A binder at this site has to fit a helix and a neighbouring strand together, on a surface that mixes small hydrophobic side chains with polar groups and positive charges. It must cover the greasy parts without leaving buried polar groups unpaired. The target is an ACT domain-containing protein from a freshwater metagenome, possibly one domain of a longer chain, and the binder is a nanobody.

Target: MRSIGEAKTSYYLNLKVSDESGVLAAISNEFAKHDVSIQAVRQDGEGDAASLIIRTHEAPESRLRATVEALESMTAVREVLGVMRVEGAGA

Starting nanobody: QVQLVESGGGLVQPGGSLRLSCAASGSIGSIVLVGWYRQAPGEQRESVASMQDDGSTNYADSVKGRFTISRDNAKNTVALQMNSLKPEDTAVYYCHAFIWRGDPLLQYWGQGTQVTVSS

The two are predicted to dock like this:
Amino acid sequence: MRSIGEAKTSYYLNLKVSDESGVLAAISNEFAKHDVSIQAVRQDGEGDAASLIIRTHEAPESRLRATVEALESMTAVREVLGVMRVEGAGA
Amino acid sequence: QVQLVESGGGLVQPGGSLRLSCAASGSIGSIVLVGWYRQAPGEQRESVASMQDDGSTNYADSVKGRFTISRDNAKNTVALQMNSLKPEDTAVYYCHAFIWRGDPLLQYWGQGTQVTVSS
């Protein structure tokens, strides 16, 4: 039986990030290390309330979870505010 | 739709040089971040060099002093000059960009160009 970690899905992530240049590059590199492709990024809010909303392309659940864990330990990422699995993500 | 196309890859001897180029088809809009990644077989894809919209650059430690990212405004392209190449630089190199064309900010990848450093 194939484990749930091998099933493909996509995530919406809500990340509170530091207000520095280079944050997007650092986050993008972390996703790439786990072979998880970012589809889109949207900034939500301004200043200290600002966050990045990131939608991923489909990837194995295990890689998505590993990516989230790595993001939680990055200095550029102050907090992972939310993780949502996207049902019925397209090809 | 934006599509990134790489060129300039190939086979080169250790110590040699290559220049990669990346051209965008369609409107290249407001580029927020552009750069190069690479991936060798069985390894993770890694950032090699990047340039932000303010012109600041960042390089992986393994390529500092050997690789230079630049933008050619006359040709509307982004290039990676790779000098003093080592066998460890063998990989598929991907052009990468975040481009603003209205909300949201979208990520784009090229299809990749092979660089092989072999004696």

Residues are numbered sequentially along each chain, not by an antibody scheme. All structures, and all verdicts on whether binding gains, loses or holds, come from computation rather than measurement. Each design is compared with its parent, the best design so far.

## Positions 32 and 105

What happens with glutamate in place of Val32 and tyrosine in place of Leu105? Val32 grazes the target's Leu24, while Leu105 packs against target Val41 and shares a backbone hydrogen bond with it.

Predicted affinity falls sharply, and no reliable pose emerges. A charge beside a hydrophobic patch or a bulky ring against the strand could be responsible.

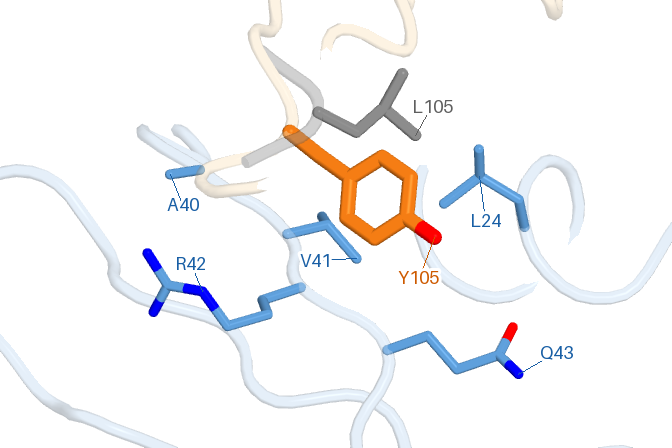
Tyrosine in place of Leu105, overlaid on the parent's pose near target Val41, with the old side chain gray, the new one orange and target residues blue. The close-ups each come from a single predicted structure, whose polar contacts are dashed; the text follows the consensus of the predictions, so the two can differ.

## Position 98

Can methionine serve in place of Phe98? This CDR3 ring lies against the target's Leu24, Ser28, Ile38 and Val41, spanning helix and strand.

The design is predicted to bind worse, and its placement is uncertain. Methionine is hydrophobic too, but a flexible chain probably fills this space less well than a flat ring.

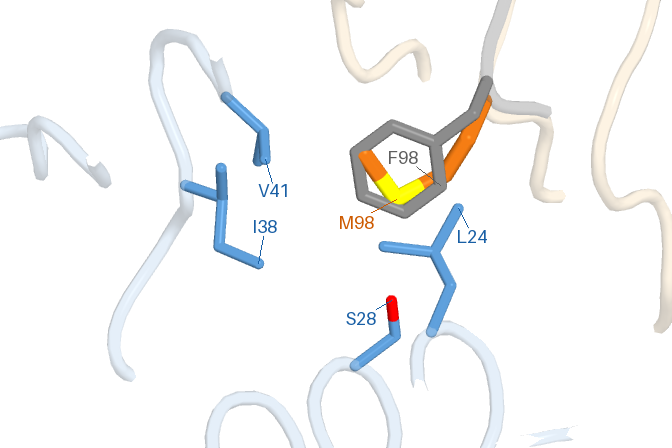
Methionine in place of Phe98, with target Leu24, Ser28, Ile38 and Val41.

## Positions 103 and 104

How do tyrosine in place of Asp103 and phenylalanine in place of Pro104 fare? Asp103 forms a salt bridge with target Arg42, and Pro104 rests on target Ala40.

The pair comes out behind in the prediction, with no dependable pose. Losing the charge pair and crowding the loop with rings are both plausible causes.

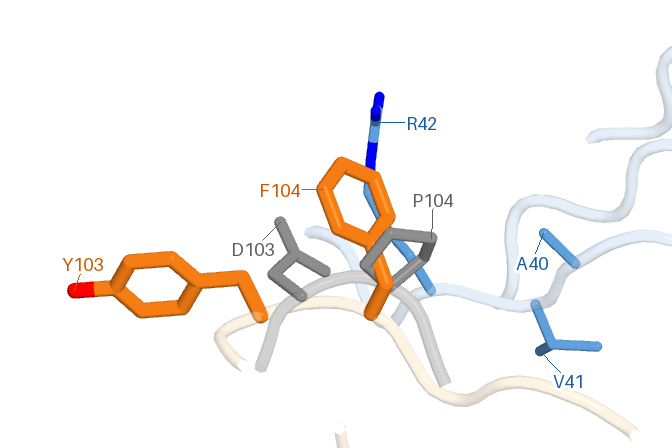
Tyrosine in place of Asp103 and phenylalanine in place of Pro104, with target Ala40, Val41 and Arg42.

## Positions 50 and 107

What about alanine in place of Ser50 and arginine in place of Gln107? Ser50 just brushes target Ala25. Gln107 packs on target Ile38 and hydrogen-bonds to its backbone.

This design is predicted to bind much worse and cannot be placed with confidence. The longer, charged arginine may not fit where glutamine does, though the alanine could contribute.

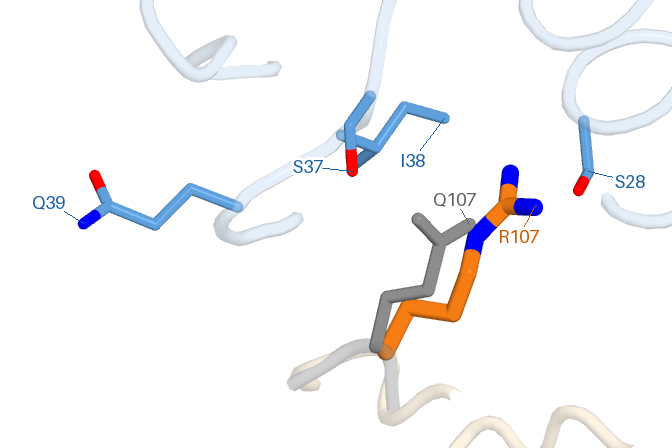
Arginine in place of Gln107, overlaid on the parent's pose near target Ser28, Ile38 and Gln39.

## Position 103

What does alanine in place of Asp103 do on its own? The aspartate both packs against target Arg42 and pairs with its charge.

Predicted affinity falls, and the pose becomes uncertain. In this parent, Asp103 supplies the interface's only salt bridge, which may explain the cost.

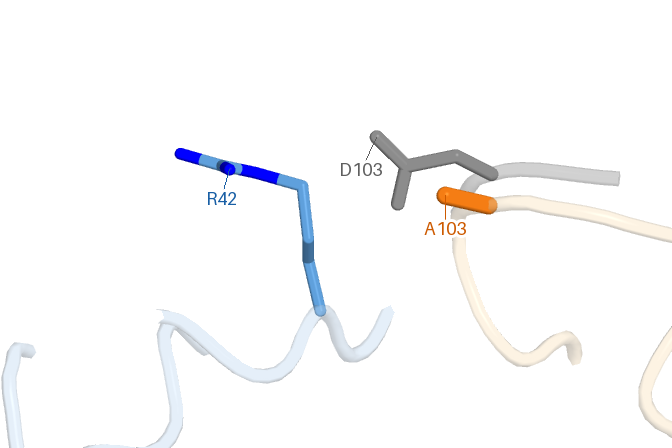
Alanine in place of Asp103, beside target Arg42.

## Position 104

How does glutamate do in place of Pro104, whose ring sits on target Ala40?

It comes out ahead in the prediction and is carried into the new parent. Glu104 still touches Ala40, takes over packing on target Arg42 from Asp103, and forms a salt bridge with target Arg55. An acid likely suits this arginine-rich edge of the site.

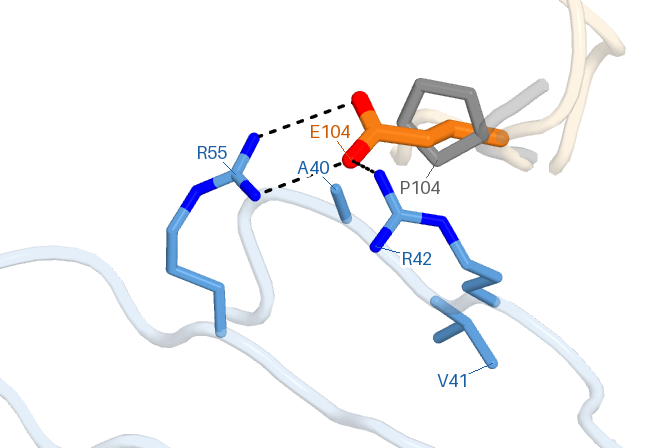
Glutamate in place of Pro104, with target Ala40, Arg42 and Arg55.

## Positions 33 and 52

What follows from tyrosine in place of Leu33 and glycine in place of Gln52? Leu33 packs on Leu24 and Ala25 of the target helix, and Gln52 lightly touches target Ser21 and Gly22.

The design lands far behind in the prediction, without a trustworthy pose. Tyrosine may be too large against the helix, while glycine may loosen CDR2.

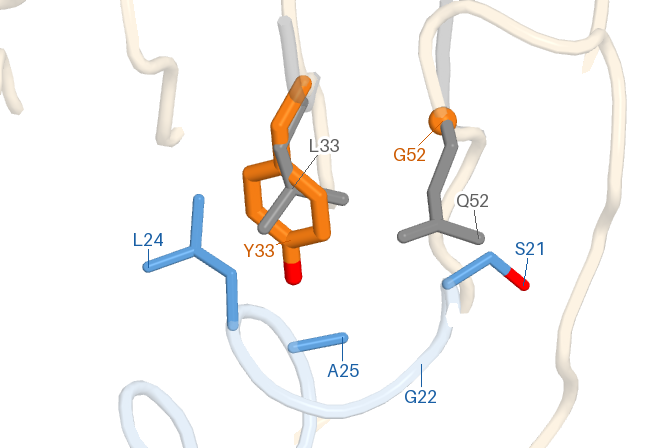
Tyrosine in place of Leu33 and glycine in place of Gln52, overlaid on the parent's pose near target Ser21, Gly22, Leu24 and Ala25.

## Positions 28 and 106

What comes of valine in place of Ile28 and tyrosine in place of Leu106? Ile28 has no lasting contact with the target, and Leu106 packs on target Ala40.

Predicted affinity rises, and both substitutions pass into the parent. Tyr106 covers target Gln39 as well as Ala40 and hydrogen-bonds to Arg55, although the binder's Ser47 and Phe98 lose some packing. Val28 stays out of contact, so the ring is the likelier contributor, but neither is tested alone.

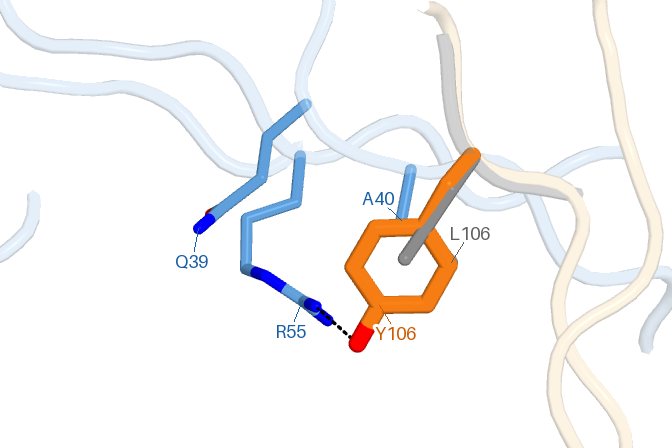
Tyrosine in place of Leu106, with target Gln39, Ala40 and Arg55.

## Positions 33 and 98

Will the site take asparagine in place of Leu33 and valine in place of Phe98? Both original residues touch target Leu24. Leu33 also meets Ala25, and Phe98 meets Ser28 and Ile38.

Predicted affinity drops steeply, and no convincing pose is found. Together, a polar amide and a smaller side chain probably strip away the cover around Leu24.

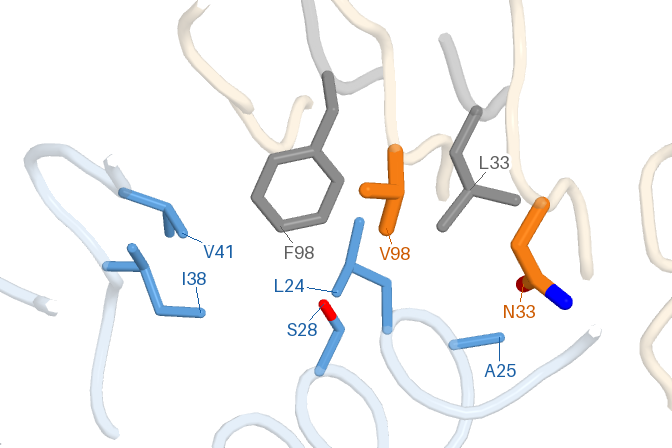
Asparagine in place of Leu33 and valine in place of Phe98, with target Leu24, Ala25, Ile38 and Val41.

## Positions 54 and 106

What is the effect of glutamate in place of Asp54 and aspartate in place of Tyr106? Asp54 skims target Ser21, while Tyr106 lies on target Gln39 and Ala40 and hydrogen-bonds to Arg55.

The design is predicted to bind far worse, with its pose unresolved. Despite the nearby arginine, a short acid may poorly replace a broad ring. The share due to Glu54 is unknown.

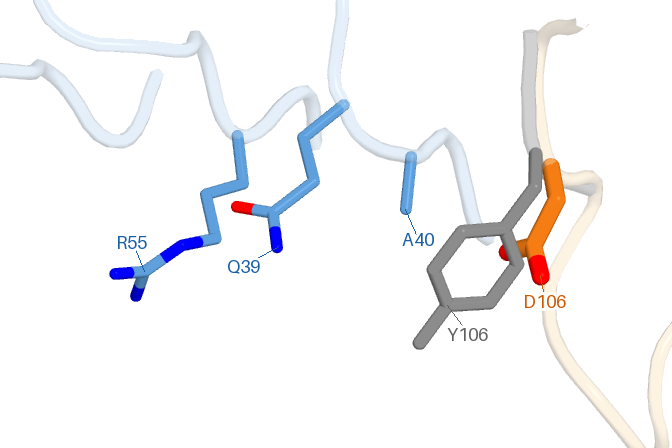
Aspartate in place of Tyr106, with target Gln39, Ala40 and Arg55.

## Positions 56 and 106

How does the binder fare with arginine in place of Ser56 and histidine in place of Tyr106? Ser56 is at the fringe of target Ser21, and Tyr106 contacts target Gln39, Ala40 and Arg55.

It comes out behind in the prediction. Arg56 packs on Ser21 and hydrogen-bonds to it, but His106 keeps only Ala40, and the binder's Glu104 stops packing on target Arg42. These losses may outweigh the gains, which include packing by the binder's Ser47 and Leu105.

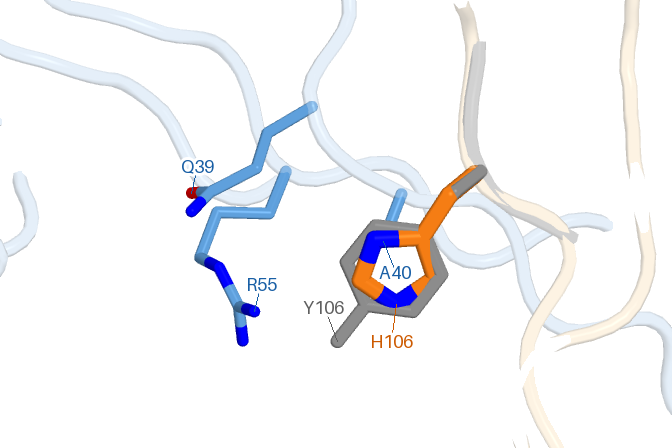
Histidine in place of Tyr106, with target Gln39, Ala40 and Arg55.

## Position 106

What does asparagine in place of Tyr106 do alone, given the ring's contacts with target Gln39, Ala40 and Arg55?

Predicted affinity falls. Asn106 hardly reaches Gln39 or Ala40. The binder's Glu104 loses its packing on target Arg42, and Gln107 loses a backbone hydrogen bond with Gln39, though Ser47 and Phe98 regain packing. A large side chain here may help seat the surrounding loop.

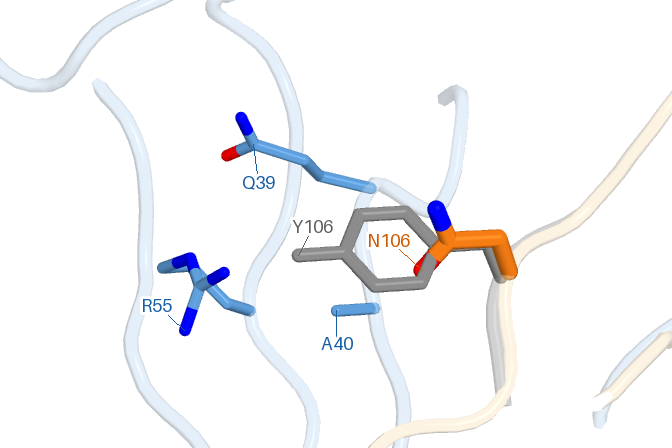
Asparagine in place of Tyr106, with target Gln39, Ala40 and Arg55.

## Positions 106 and 107

What about phenylalanine in place of Tyr106 and leucine in place of Gln107? Besides their packing, the tyrosine hydrogen-bonds to target Arg55, and the glutamine to target Ser28 and the Ile38 backbone.

The design is predicted to bind worse. Phe106 still covers Gln39 and Ala40, and Leu107 keeps the Ile38 packing and a backbone bond to Gln39. The side-chain hydrogen bonds disappear, as does one from binder Gln52 to target Gly22. Their combined loss plausibly explains the decline.

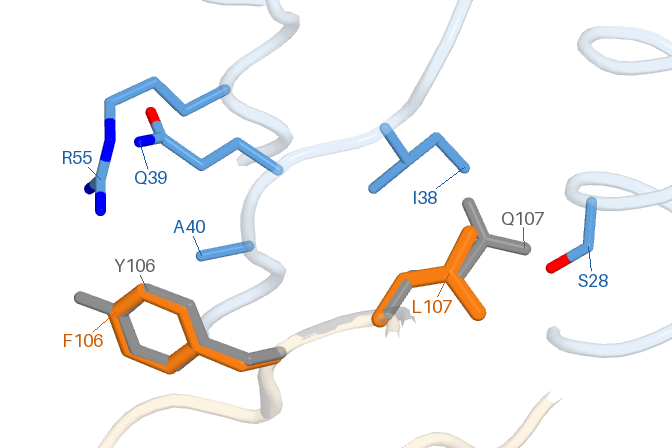
Phenylalanine in place of Tyr106 and leucine in place of Gln107, with target Ser28, Ile38, Gln39 and Arg55.

## Position 103 again

What happens with proline in place of Asp103, which in this parent only grazes target Arg42?

Predicted affinity is about unchanged, and the parent stays. Pro103 makes the same faint contact, so the aspartate seems dispensable once Glu104 is present. The binder's Ser47 and Phe98 gain packing, while Tyr106 lets go of target Gln39 and Arg55, suggesting that its hydrogen bond is not essential.

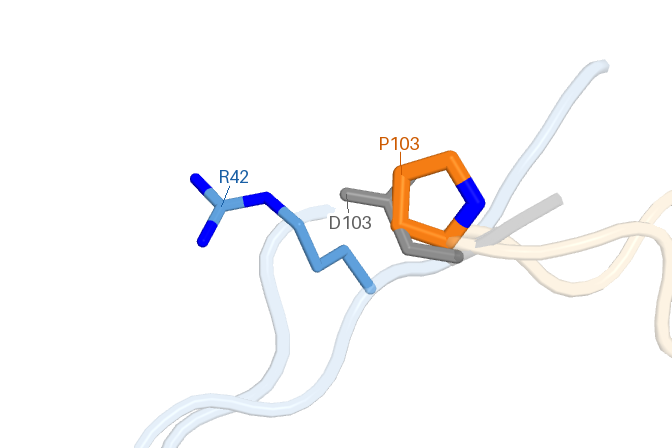
Proline in place of Asp103, beside target Arg42.

## Positions 33 and 106

How do tyrosine in place of Leu33 and glutamine in place of Tyr106 fare? Leu33 sits on target Leu24 and Ala25, and Tyr106 on target Gln39 and Ala40, reaching Arg55.

The prediction puts this design far behind, with no settled pose. Both designs containing Tyr33 fall steeply, which hints at crowding against the helix, but each carries another substitution.

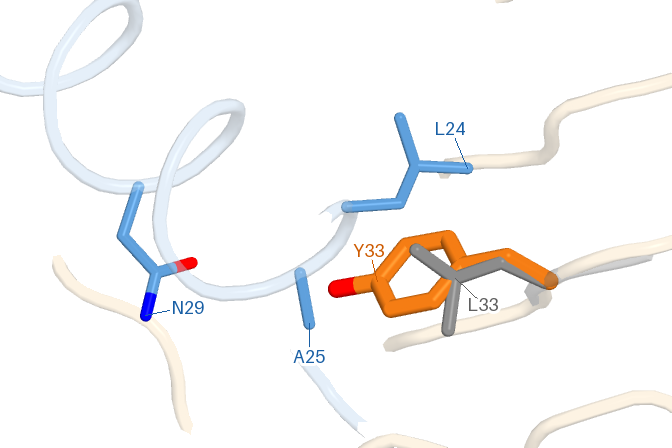
Tyrosine in place of Leu33, overlaid on the parent's pose near target Leu24, Ala25 and Asn29.

## Positions 98 and 106

What results from valine in place of Phe98 and threonine in place of Tyr106? The first ring touches target Leu24, Ser28 and Ile38, and the second touches Gln39, Ala40 and Arg55.

Predicted affinity plunges, and the binder has no clear placement. Short, branched side chains probably cannot cover the surface that these rings do.

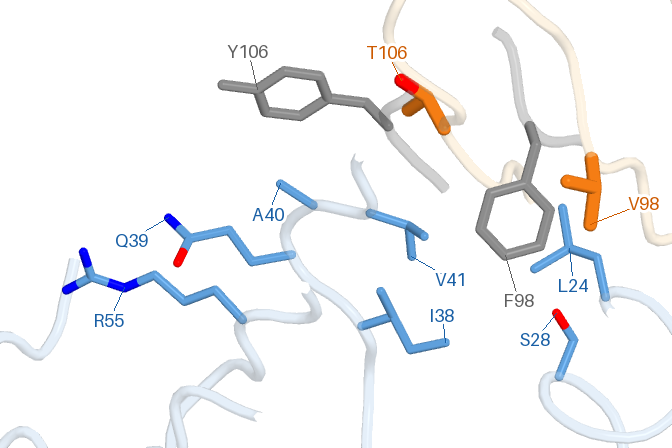
Valine in place of Phe98 and threonine in place of Tyr106, with target Leu24, Ile38, Gln39, Ala40 and Arg55.

## Position 98 again

Can isoleucine stand in place of Phe98 against target Leu24, Ser28 and Ile38?

This single substitution is predicted to bind much worse and yields no reliable pose. Taken with the methionine result, it suggests that the position needs the ring's size and shape as well as its hydrophobicity.

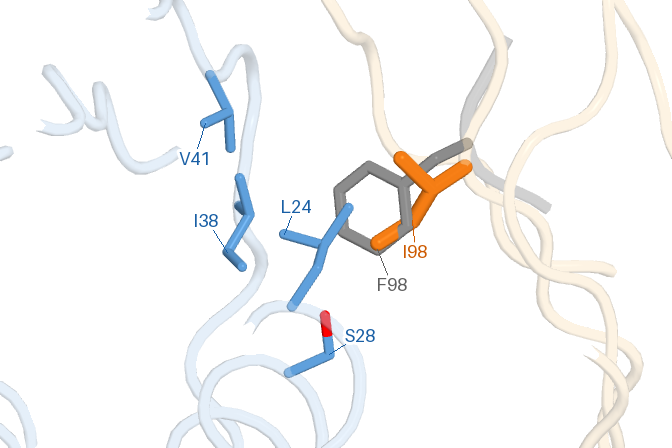
Isoleucine in place of Phe98, with target Leu24, Ser28, Ile38 and Val41.

## Positions 100 and 103

What do arginine in place of Trp100 and glycine in place of Asp103 bring? Trp100 has no persistent target contact, and Asp103 only brushes target Arg42.

The design comes out ahead in the prediction and becomes the parent. Arg100 hydrogen-bonds to target Gln43, while Gly103 remains marginal. The binder's Ser56 gains a hydrogen bond to target Ser21, and Ser47 and Phe98 gain packing. Meanwhile Glu104 leaves target Ala40, and Tyr106 releases Gln39 and Arg55. The new polar contacts or a more flexible loop may help, but the substitutions' effects cannot be separated.

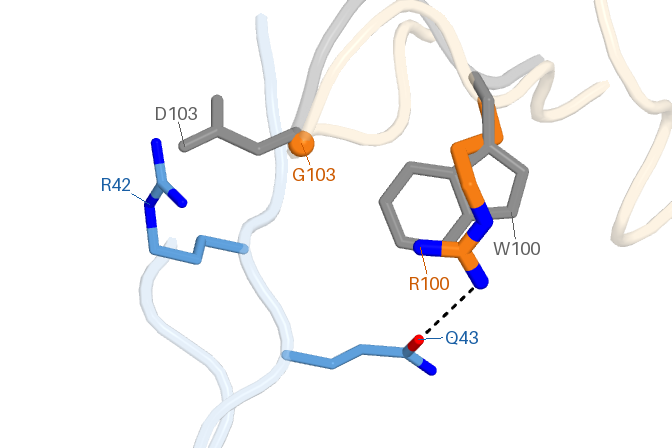
Arginine in place of Trp100 and glycine in place of Asp103, with target Arg42 and Gln43.

## Positions 52 and 53

What changes with aspartate in place of Gln52 and serine in place of Asp53? Gln52 hydrogen-bonds to target Ser21 and the Gly22 backbone, while Asp53 makes no steady contact.

The design draws level in the prediction, so the parent is kept. Asp52 only skims those residues and Ser53 stays clear, suggesting that these peripheral hydrogen bonds add little.

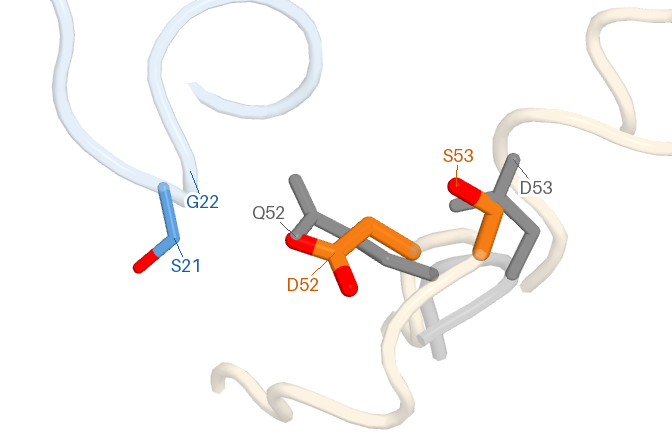
Aspartate in place of Gln52 and serine in place of Asp53, with target Ser21 and Gly22.

## What the target wants

The best design overall carries Val28, Arg100, Gly103, Glu104 and Tyr106. It is predicted to bind far better than the starting nanobody, with moderate confidence in the modelled interface.

Final nanobody: QVQLVESGGGLVQPGGSLRLSCAASGSVGSIVLVGWYRQAPGEQRESVASMQDDGSTNYADSVKGRFTISRDNAKNTVALQMNSLKPEDTAVYYCHAFIRRGGELYQYWGQGTQVTVSS

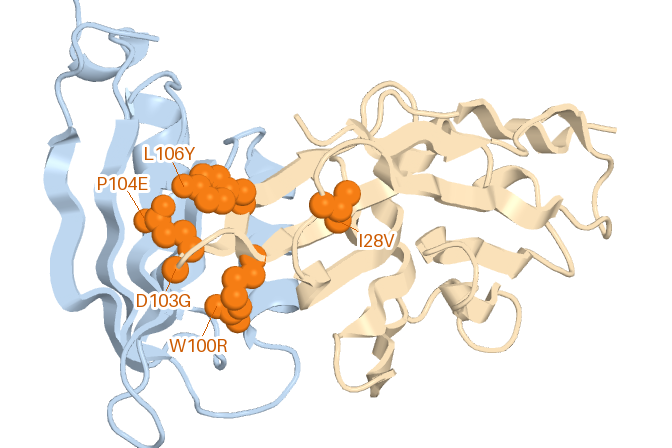
The final complex, with the target pale blue, the binder pale orange and side chains that differ from the start shown as orange spheres.

The predictions favor a hydrophobic centre, with the binder's Phe98 ring against target Leu24, Ile38 and Val41, and Leu33 on target Leu24 and Ala25. The evidence for Phe98 is firmer, since Leu33 never changes alone. The binder's Tyr37, Gln44 and Ser47 also contact the target helix but go untested.

Along the target strand, the predictions favor keeping Leu105 and Gln107, which hydrogen-bond to the backbone of target Val41 and Ile38. They also favor an acid at binder position 104 to pair with target Arg55, and tyrosine at 106 over target Ala40. Arg100, reaching target Gln43, is favored together with Gly103. With Glu104 present, position 103 appears tolerant, as do 52 and 53.

The predictions argue against non-aromatic side chains at 98, small polar ones at 106, and removing the acid at 103 without one at 104. Less certainly, they disfavor bulky or polar replacements for Leu33, and arginine or leucine in place of Gln107.